Scientist: The target is a histidine phosphatase family protein from Oceanospirillaceae. The site is a largely helical surface with neighbouring loops and a short strand, and the binder is an antibody Fv.

Target sequence: MNLRSKLIDLFRHGAPGLTGVYLGHTDCPLSVDGRLAAAGAVSVQNHWDLIVSSPLMRCFETAQWLADRTGKELLVLPELKEFNFGSWDGRSFEEVYASDKKQADRFWADPQNAPPPGGETIEEFRLRVNKGLKELLDHPAVNPLVITHGGVIRMLTAEILGVDVERWSQIKVDYSHFTQLRFDYDGEQCWPQLISSNIKHPQTSPA

Starting design: VH: QVQLVQSGAEVKKPGASVKVSCKAFGYTFTNYTIHWVRQAPGQGLEWVGWIVIKYGITNYAQKFQGRVTMTRDTSISTAYMELSRLRSDDTAVYYCARSSFNSGRFDIWGQGTMVTVSS VL: DIQMTQSPSSVSASVGDRVTIACRASESVLNDVNWYQQRPGKAPQLLIYADEPAQSGVPSRFSGSGSGTDFTLTINSLQPEDFATYYCQQYLLTPFTFGGGTKLEIK

Structure prediction before any mutation:
């Protein structure tokens, strides 16, 4: 049994065109400045052997552009979409708070037990994202770049560290920043490690 | 011989719909994106949208959002563009064009399909 | 949307002349600009990918240059077969917008 290693660079998409809005499954593109910042961040390095993307446009446009620029394989994983906010999706924080204050307060106090109306539970989100991670770990690439969302990166980081859901917000994940996770595995068991969190310039080759 | 072959010319009345086909030959259809670009008579090129064949991901120019639908059938290597609620200013040649998953390089174009909208 | 402003809209020139076509983006597009040639009655053809020839069959007299917001296509020794309309296109952000076109007429 050979132990295999994978260093995964998680990248949060650039700033979206809409601000102050619940952006889960709502397909919102990047702002122009957000697109330029994301392009700048991912074009500094060329060490990745696979580009992986959420299908949502705020991730996919950068991933497709980078794949074109570098000639690298592009893999789209729907499981890496942002948390589904249900009826709140696409609505401003102010609008939701005015119309659904009690449910909003319950969600932020106890997200595990009070999902947004029509949204997904935290457990459904966790299972979905881990299914996407398993598919990625089964891929032969050893250093993929994963262009995804703040909630996904927070959940994966929290899971590795054993951080409860009510503390996920303590993990800072800025637009156009990297978080690096290492996975050592033998096909049955997996030993994850947080290598870096919320950095502008990921570590590349050993130096 | 890599090529894209489009369906024939269409004449429609205002308010109708049109569905243009684009059949791919000589390459692995699912490895590429199909873009749709139109050109009104005597005018320039206007990007309508794209469909990433492997994943079915679509993106439409805002001007066409709500009126255009792009689909594909991978079993017959064919992409489709359907434009509804036609108006006279939709009269144009509609091209399909291929790019790799890498967007922006339209290296192979179909021959074009003339869509005429007149009362 | 990023607008691509192309000038001139038409040019009349003689065989052997040097012709320059300009394209300006409303926002920086890095170097993500392509050039297409469209002959009368034909589909467009990709001529320049970013600042390089799209393929080895493109004559060396065609060159593209620029970055940021200002881009040019240059034809250094105009030939009779260069009669066509030329379009710039940005591909940084969707919608992928084209310039208005430059019709090149050979005297």
């Amino acid at each position: 049994m050979n132990l295999r290693s994978k260093l995964i660079d998680l990248f949060r998409h650039g700033a979206p065109g809409l601000t102050g809005v619940y952006l889960g499954h709502t397909d919102c593109p990047l702002s122009v400045d957000g697109r330029l910042a994301a392009a700048g961040a991912v074009s500094v390095q060329n060490h990745w052997d696979l580009i992986v993307s959420s299908p949502l446009m705020r991730c996919f446009e950068t991933a497709q552009w980078l794949a074109d620029r570098t000639g690298k394989e592009l893999l789209v994983l729907p499981e890496l979409k942002e948390f589904n906010f249900g009826s709140w999706d696409g609505r401003s924080f102010e609008e939701v708070y005015a119309s659904d204050k009690k449910q909003a307060d319950r969600f932020w106090a106890d997200p595990q037990n009070a999902p947004p109306p029509g949204g997904e539970t935290i457990e459904e989100f966790r299972l979905r994202v881990n299914k996407g991670l398993k598919e990625l770990l089964d891929h032969p690439a050893v250093n993929p770049l994963v262009i995804t969302h703040g909630g996904v990166i927070r959940m994966l980081t929290a899971e590795i560290l054993g951080v409860d859901v009510e503390r996920w917000s303590q993990i800072k994940v800025d637009y156009s920043h990297f978080t690096q996770l290492r996975f050592d595995y033998d096909g049955e068991q997996c030993w994850p490690q947080l290598i870096s969190s919320n950095i502008k310039h990921p570590q590349t080759s050993p130096a | 011989q890599v090529q894209l072959v489009q369906s024939g010319a269409e004449v429609k009345k205002p308010g109708a719909s049109v569905k243009v086909s684009c059949k791919a030959f000589g390459y692995t259809f699912t490895n590429y994106t199909i873009h749709w670009v139109r050109q009104a008579p005597g005018q320039g090129l206007e990007w309508v949208g794209w469909i990433v064949i492997k994943y079915g991901i679509t993106n439409y120019a805002q001007k066409f959002q709500g009126r255009v639908t792009m689909t594909r059938d991978t079993s017959i290597s064919t992409a489709y563009m359907e434009l509804s609620r036609l108006r006279s200013d939709d009269t144009a040649v509609y091209y399909c064009a291929r790019s790799s998953f890498n967007s922006g390089r339209f290296d192979i174009w179909g021959q074009g399909t003339m869509v005429t909208v007149s009362s | 949307d990023i607008q691509m402003t192309q000038s001139p809209s038409s040019v009349s020139a003689s065989v052997g002349d040097r012709v320059t076509i300009a394209c300006r983006a409303s926002e920086s597009v890095l170097n993500d600009v392509n050039w297409y040639q469209q002959r009368p009655g034909k589909a467009p053809q990709l001529l320049i990918y970013a600042d390089e020839p799209a393929q080895s069959g493109v004559p060396s007299r065609f060159s593209g240059s620029g970055s940021g917001t200002d881009f040019t296509l240059t034809i250094n020794s105009l030939q009779p077969e260069d009669f066509a309309t030329y379009y710039c296109q940005q591909y940084l952000l969707t919608p992928f917008t084209f310039g208005g076109g430059t019709k090149l007429e050979i005297k």

Colleague: All structures here are computer models, and the effects on binding are predicted from them rather than measured. Numbering is sequential along each chain.

Scientist: What does light-chain L92F do? This CDR-L3 leucine rests against target L36, and its backbone hydrogen-bonds to target R35.

Colleague: Predicted binding is stronger, so the change is kept. Phenylalanine retains both contacts and also lies against R35, probably because its ring covers more of the helix. Elsewhere, light-chain L30 reaches target W65, heavy-chain F101 meets target L74, and heavy-chain N102 forms a backbone-to-backbone hydrogen bond with target D68.

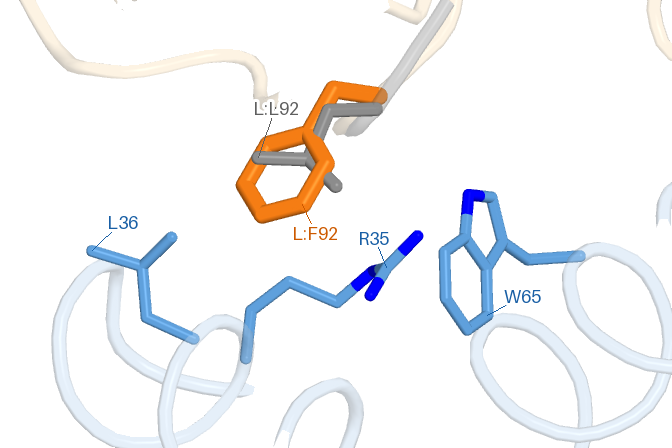
Light-chain L92F, with the old side chain in gray, the new one in orange, and target R35, L36 and W65 in blue. Here and below, any dashes link polar atoms that lie close in one sampled model; the description keeps to bonds found in a majority of the models.

Scientist: In the same loop, light-chain T94 touches and hydrogen-bonds to target E61. What about T94F?

Colleague: Predicted affinity falls, and threonine stays. The ring contacts target M57 and E61 but cannot supply the hydrogen bond, and light-chain L30 loses target W65. Extra nonpolar contact apparently does not make up for a hydroxyl suited to the glutamate.

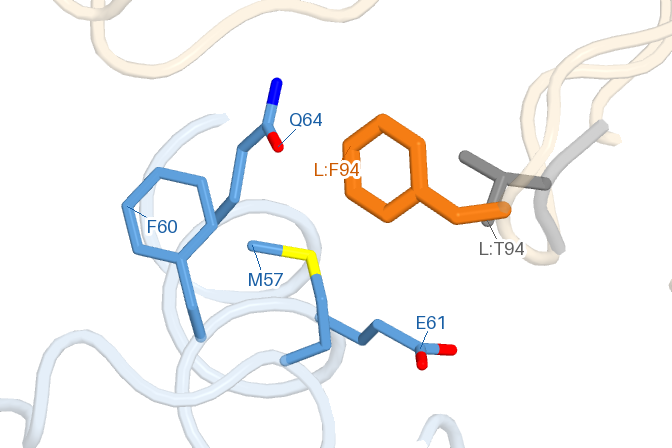
Light-chain T94F with target M57, F60, E61 and Q64.

Scientist: And if that partner of target E61 becomes arginine, light-chain T94R?

Colleague: That brings a large predicted loss. Arginine hydrogen-bonds to target Q64 instead, the binder shifts, and light-chain Y49 loses its hydrogen bond to target D68. Despite having the opposite charge to E61, it may be too long for this spot.

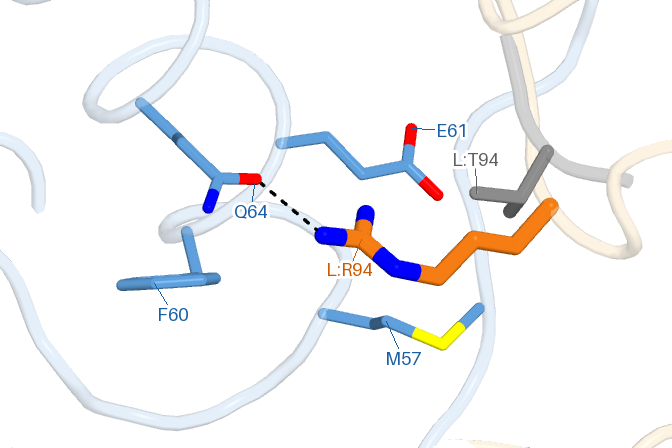
Light-chain T94R with target M57, F60, E61 and Q64.

Scientist: Light-chain F92N replaces the ring lying against target R35 and L36 with a small amide. How does it fare?

Colleague: Predicted binding is much weaker, so phenylalanine remains. The candidate has no reliable modelled placement from which to read contacts. A small polar group plausibly covers L36 poorly.

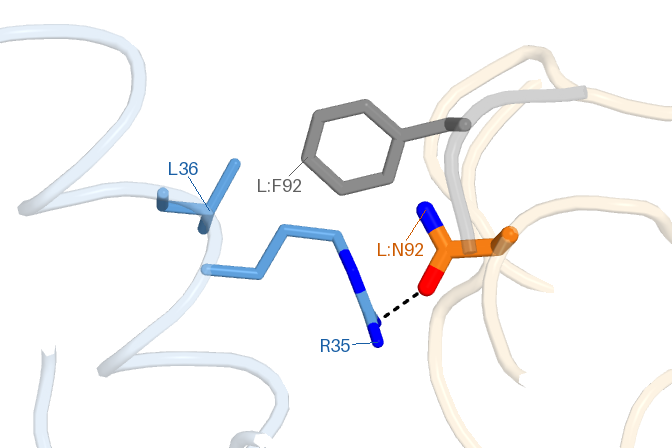
Light-chain F92N with target R35 and L36.

Scientist: What happens with light-chain T94K, again replacing the threonine bonded to target E61?

Colleague: Predicted affinity falls sharply, and the binder's position is uncertain. Phenylalanine, arginine and lysine are all larger than threonine and lack its hydroxyl, which suggests that a compact hydrogen-bonding group matters more here than positive charge.

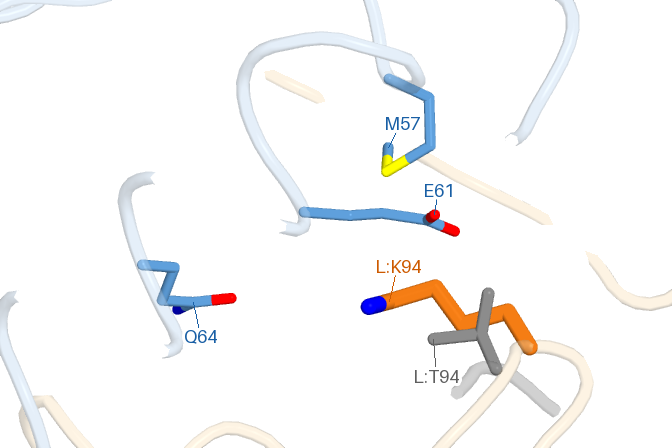
Light-chain T94K with target M57, E61 and Q64.

Scientist: Heavy-chain Y55, in CDR-H2, leans on target V76 and hydrogen-bonds to its backbone. What does Y55V give?

Colleague: A large predicted loss, so tyrosine stays. No dependable bound arrangement emerges. Valine is shorter and has no hydroxyl, so it probably cannot hold the target strand as tyrosine does, though this candidate cannot separate the ring's contribution from the hydrogen bond's.

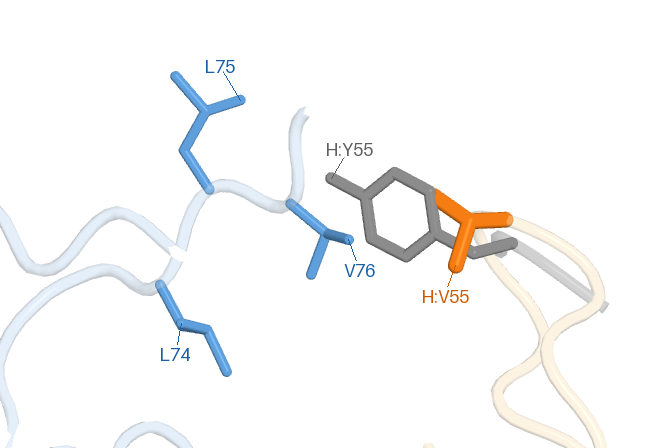
Heavy-chain Y55V with target L74, L75 and V76.

Scientist: In CDR-H3, heavy-chain G104 only grazes target D68. What about G104N?

Colleague: Predicted affinity rises, and this candidate, which also carries light-chain L92F, becomes the best design so far. Asparagine hydrogen-bonds to target Q64. The backbone bond to Q64 passes from heavy-chain F101 to S103, F101 gains contact with target F60, and heavy-chain N102 leaves target A67. Light-chain F92 trades its packing against target R35 for W65. The likely benefit is an amide that can pair with glutamine where glycine offers no side chain.

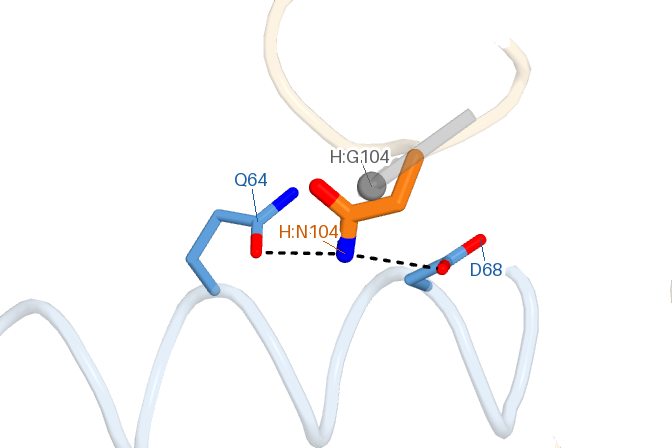
Heavy-chain G104N with target Q64 and D68.

Scientist: Heavy-chain S103 now bonds to target Q64 through its backbone. How does S103R compare?

Colleague: Predicted binding is weaker, and serine is retained. Arginine lies against target D68 and forms a salt bridge with it, while the Q64 backbone bond returns to heavy-chain F101. Amid some rearranged packing, light-chain D32 loses its salt bridge to target R69. The new charge pair may not repay what it disturbs.

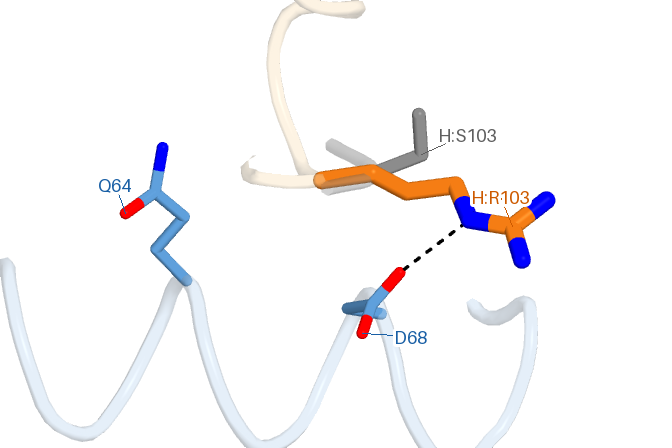
Heavy-chain S103R with target Q64 and D68.

Scientist: In the best design so far, light-chain F92 sits against target L36, A39 and W65. What does F92Y do?

Colleague: Predicted affinity drops steeply, and the complex cannot be modelled with confidence. Tyrosine adds only a hydroxyl, but that group may be crowded or lack a partner on this mostly nonpolar patch. Together with the asparagine result, this suggests keeping the position hydrophobic.

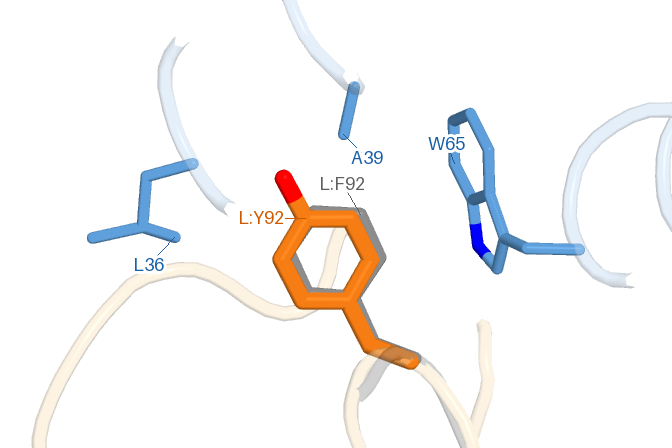
Light-chain F92Y laid onto the earlier design's pose, with target L36, A39 and W65.

Scientist: Light-chain D32, in CDR-L1, has a hydrogen bond to target W65 and a salt bridge to target R69. What about D32E?

Colleague: Predicted binding is essentially unchanged, so aspartate stays. Glutamate keeps the W65 bond and adds packing there, but gives up the salt bridge. Other contacts come and go in both chains, and the exchanges appear to cancel.

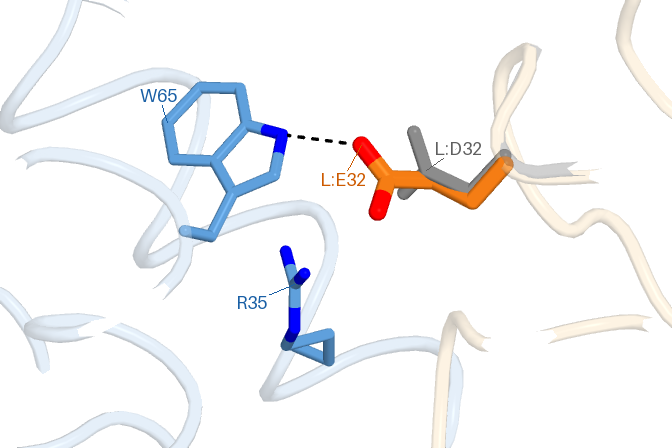
Light-chain D32E, with the old binder laid onto the new pose, beside target R35 and W65.

Scientist: Heavy-chain N102 touches target L74 and shares a backbone hydrogen bond with target D68. What comes of N102K?

Colleague: A predicted gain, and the change is carried forward. Lysine loses the D68 bond but keeps L74, adds target A67, and hydrogen-bonds to the backbone of target K72. Its length probably lets it cross a nonpolar patch and still reach a polar partner. Among other adjustments, light-chain D32 gains a salt bridge to target R35, heavy-chain F101 regains its Q64 bond but leaves F60, and light-chain F92 leaves W65 on the target.

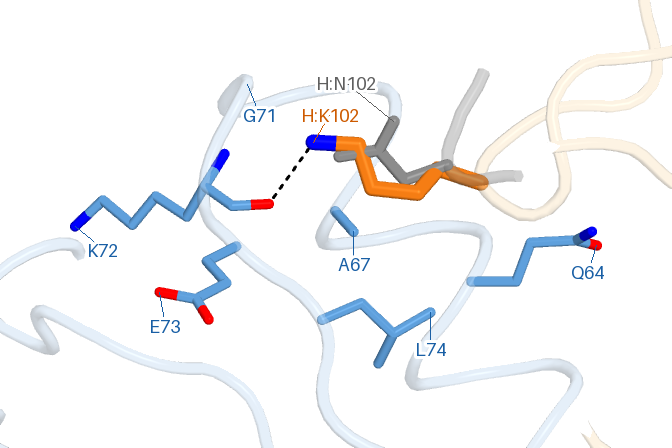
Heavy-chain N102K with target Q64, A67, G71, K72, E73 and L74.

Scientist: Next door, heavy-chain F101 contacts target L74 while its backbone bonds to target Q64. How does F101H fare?

Colleague: Predicted affinity falls, so phenylalanine is kept. Histidine preserves the backbone bond but loses L74, although heavy-chain K102 picks up a bond to the backbone of target G71. The smaller, more polar ring seems a poorer match for leucine.

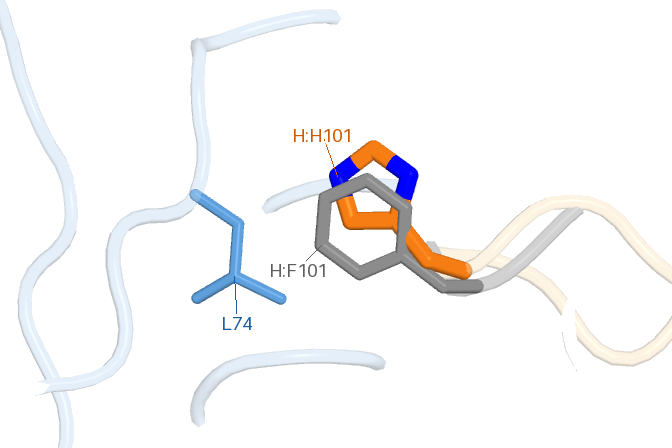
Heavy-chain F101H with target L74.

Scientist: Heavy-chain T58, in CDR-H2, makes only marginal contact with target D27. What does T58M do?

Colleague: Predicted affinity is about level, and threonine stays. Methionine also just brushes D27, so the position probably contributes little with either residue.

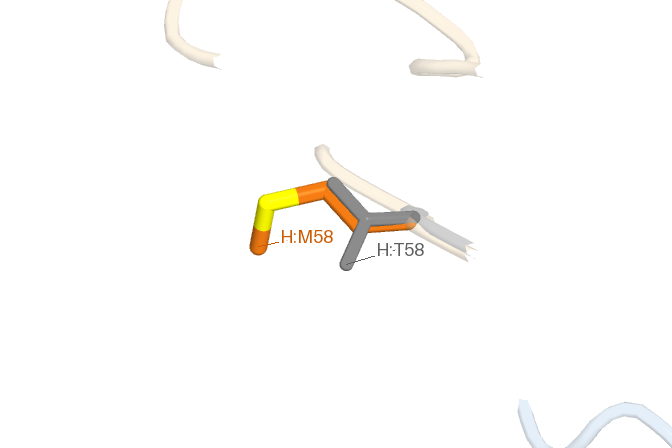
Heavy-chain T58M, with no target residue near enough to be drawn.

Scientist: And heavy-chain K102D, replacing the lysine that spans target A67 and L74 and bonds to the K72 backbone?

Colleague: Predicted binding is far weaker, so lysine remains. Aspartate makes no consistent target contact, and the binder moves. Light-chain D32 loses its salt bridge to target R35, and light-chain Y49 lets go of target D68. Short reach alone seems insufficient to explain this, since the similarly sized asparagine does make contacts here. Negative charge may be unwelcome near D68 and the target's backbone carbonyls.

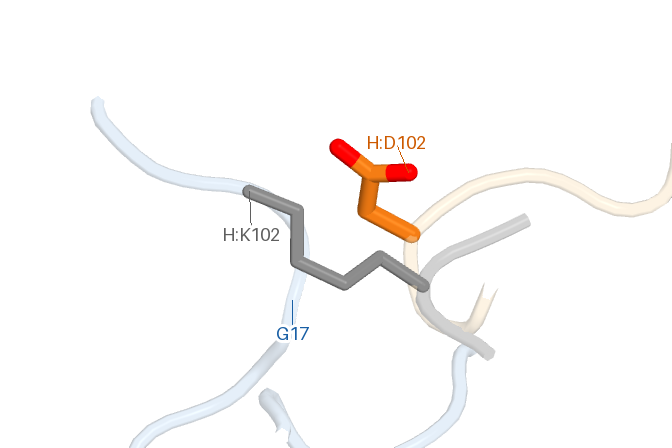
Heavy-chain K102D, with the old binder laid onto the new pose, and target G17.

Scientist: Which design comes out best overall?

Colleague: The one combining light-chain L92F with heavy-chain N102K/G104N. Its predicted binding is much stronger than the starting design's, and its interface is modelled with confidence.

Final design: VH: QVQLVQSGAEVKKPGASVKVSCKAFGYTFTNYTIHWVRQAPGQGLEWVGWIVIKYGITNYAQKFQGRVTMTRDTSISTAYMELSRLRSDDTAVYYCARSSFKSNRFDIWGQGTMVTVSS VL: DIQMTQSPSSVSASVGDRVTIACRASESVLNDVNWYQQRPGKAPQLLIYADEPAQSGVPSRFSGSGSGTDFTLTINSLQPEDFATYYCQQYFLTPFTFGGGTKLEIK

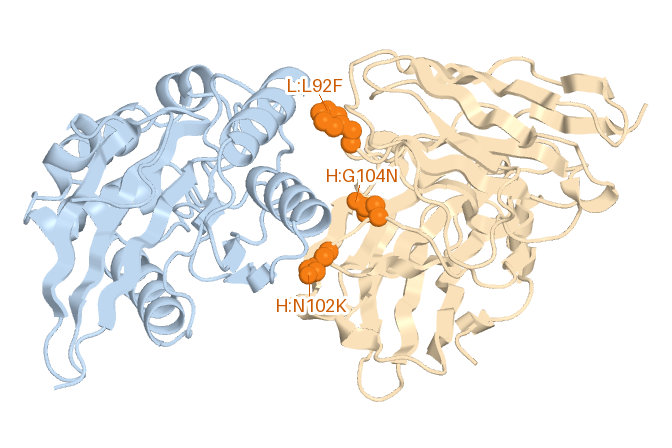
The whole final complex, with the target in pale blue, the binder in pale orange, and side chains that differ from the start as orange spheres.

Scientist: So what does this target want from a binder?

Colleague: The predictions favor nonpolar cover joined to well-placed hydrogen bonds. On the light chain, that means phenylalanine at 92 against target R35 and L36, and a compact threonine at 94 for target E61. On the heavy chain, they favor tyrosine at 55 for target V76, phenylalanine at 101 for target L74, a long lysine at 102 reaching the target K72 backbone, and an amide at 104 for target Q64.

Heavy-chain W50, V52 and I57 also cover the patch around target F60, though no candidate varies them. Light-chain D32 pairs with target R35 and R69, and glutamate is predicted to do about as well there.

The predictions argue against polar side chains at light-chain 92, bulky or long ones at light-chain 94, trimming the rings at heavy-chain 55 and 101, aspartate at heavy-chain 102, and arginine at heavy-chain 103. A nearby opposite charge on the target is not enough to ensure a predicted gain.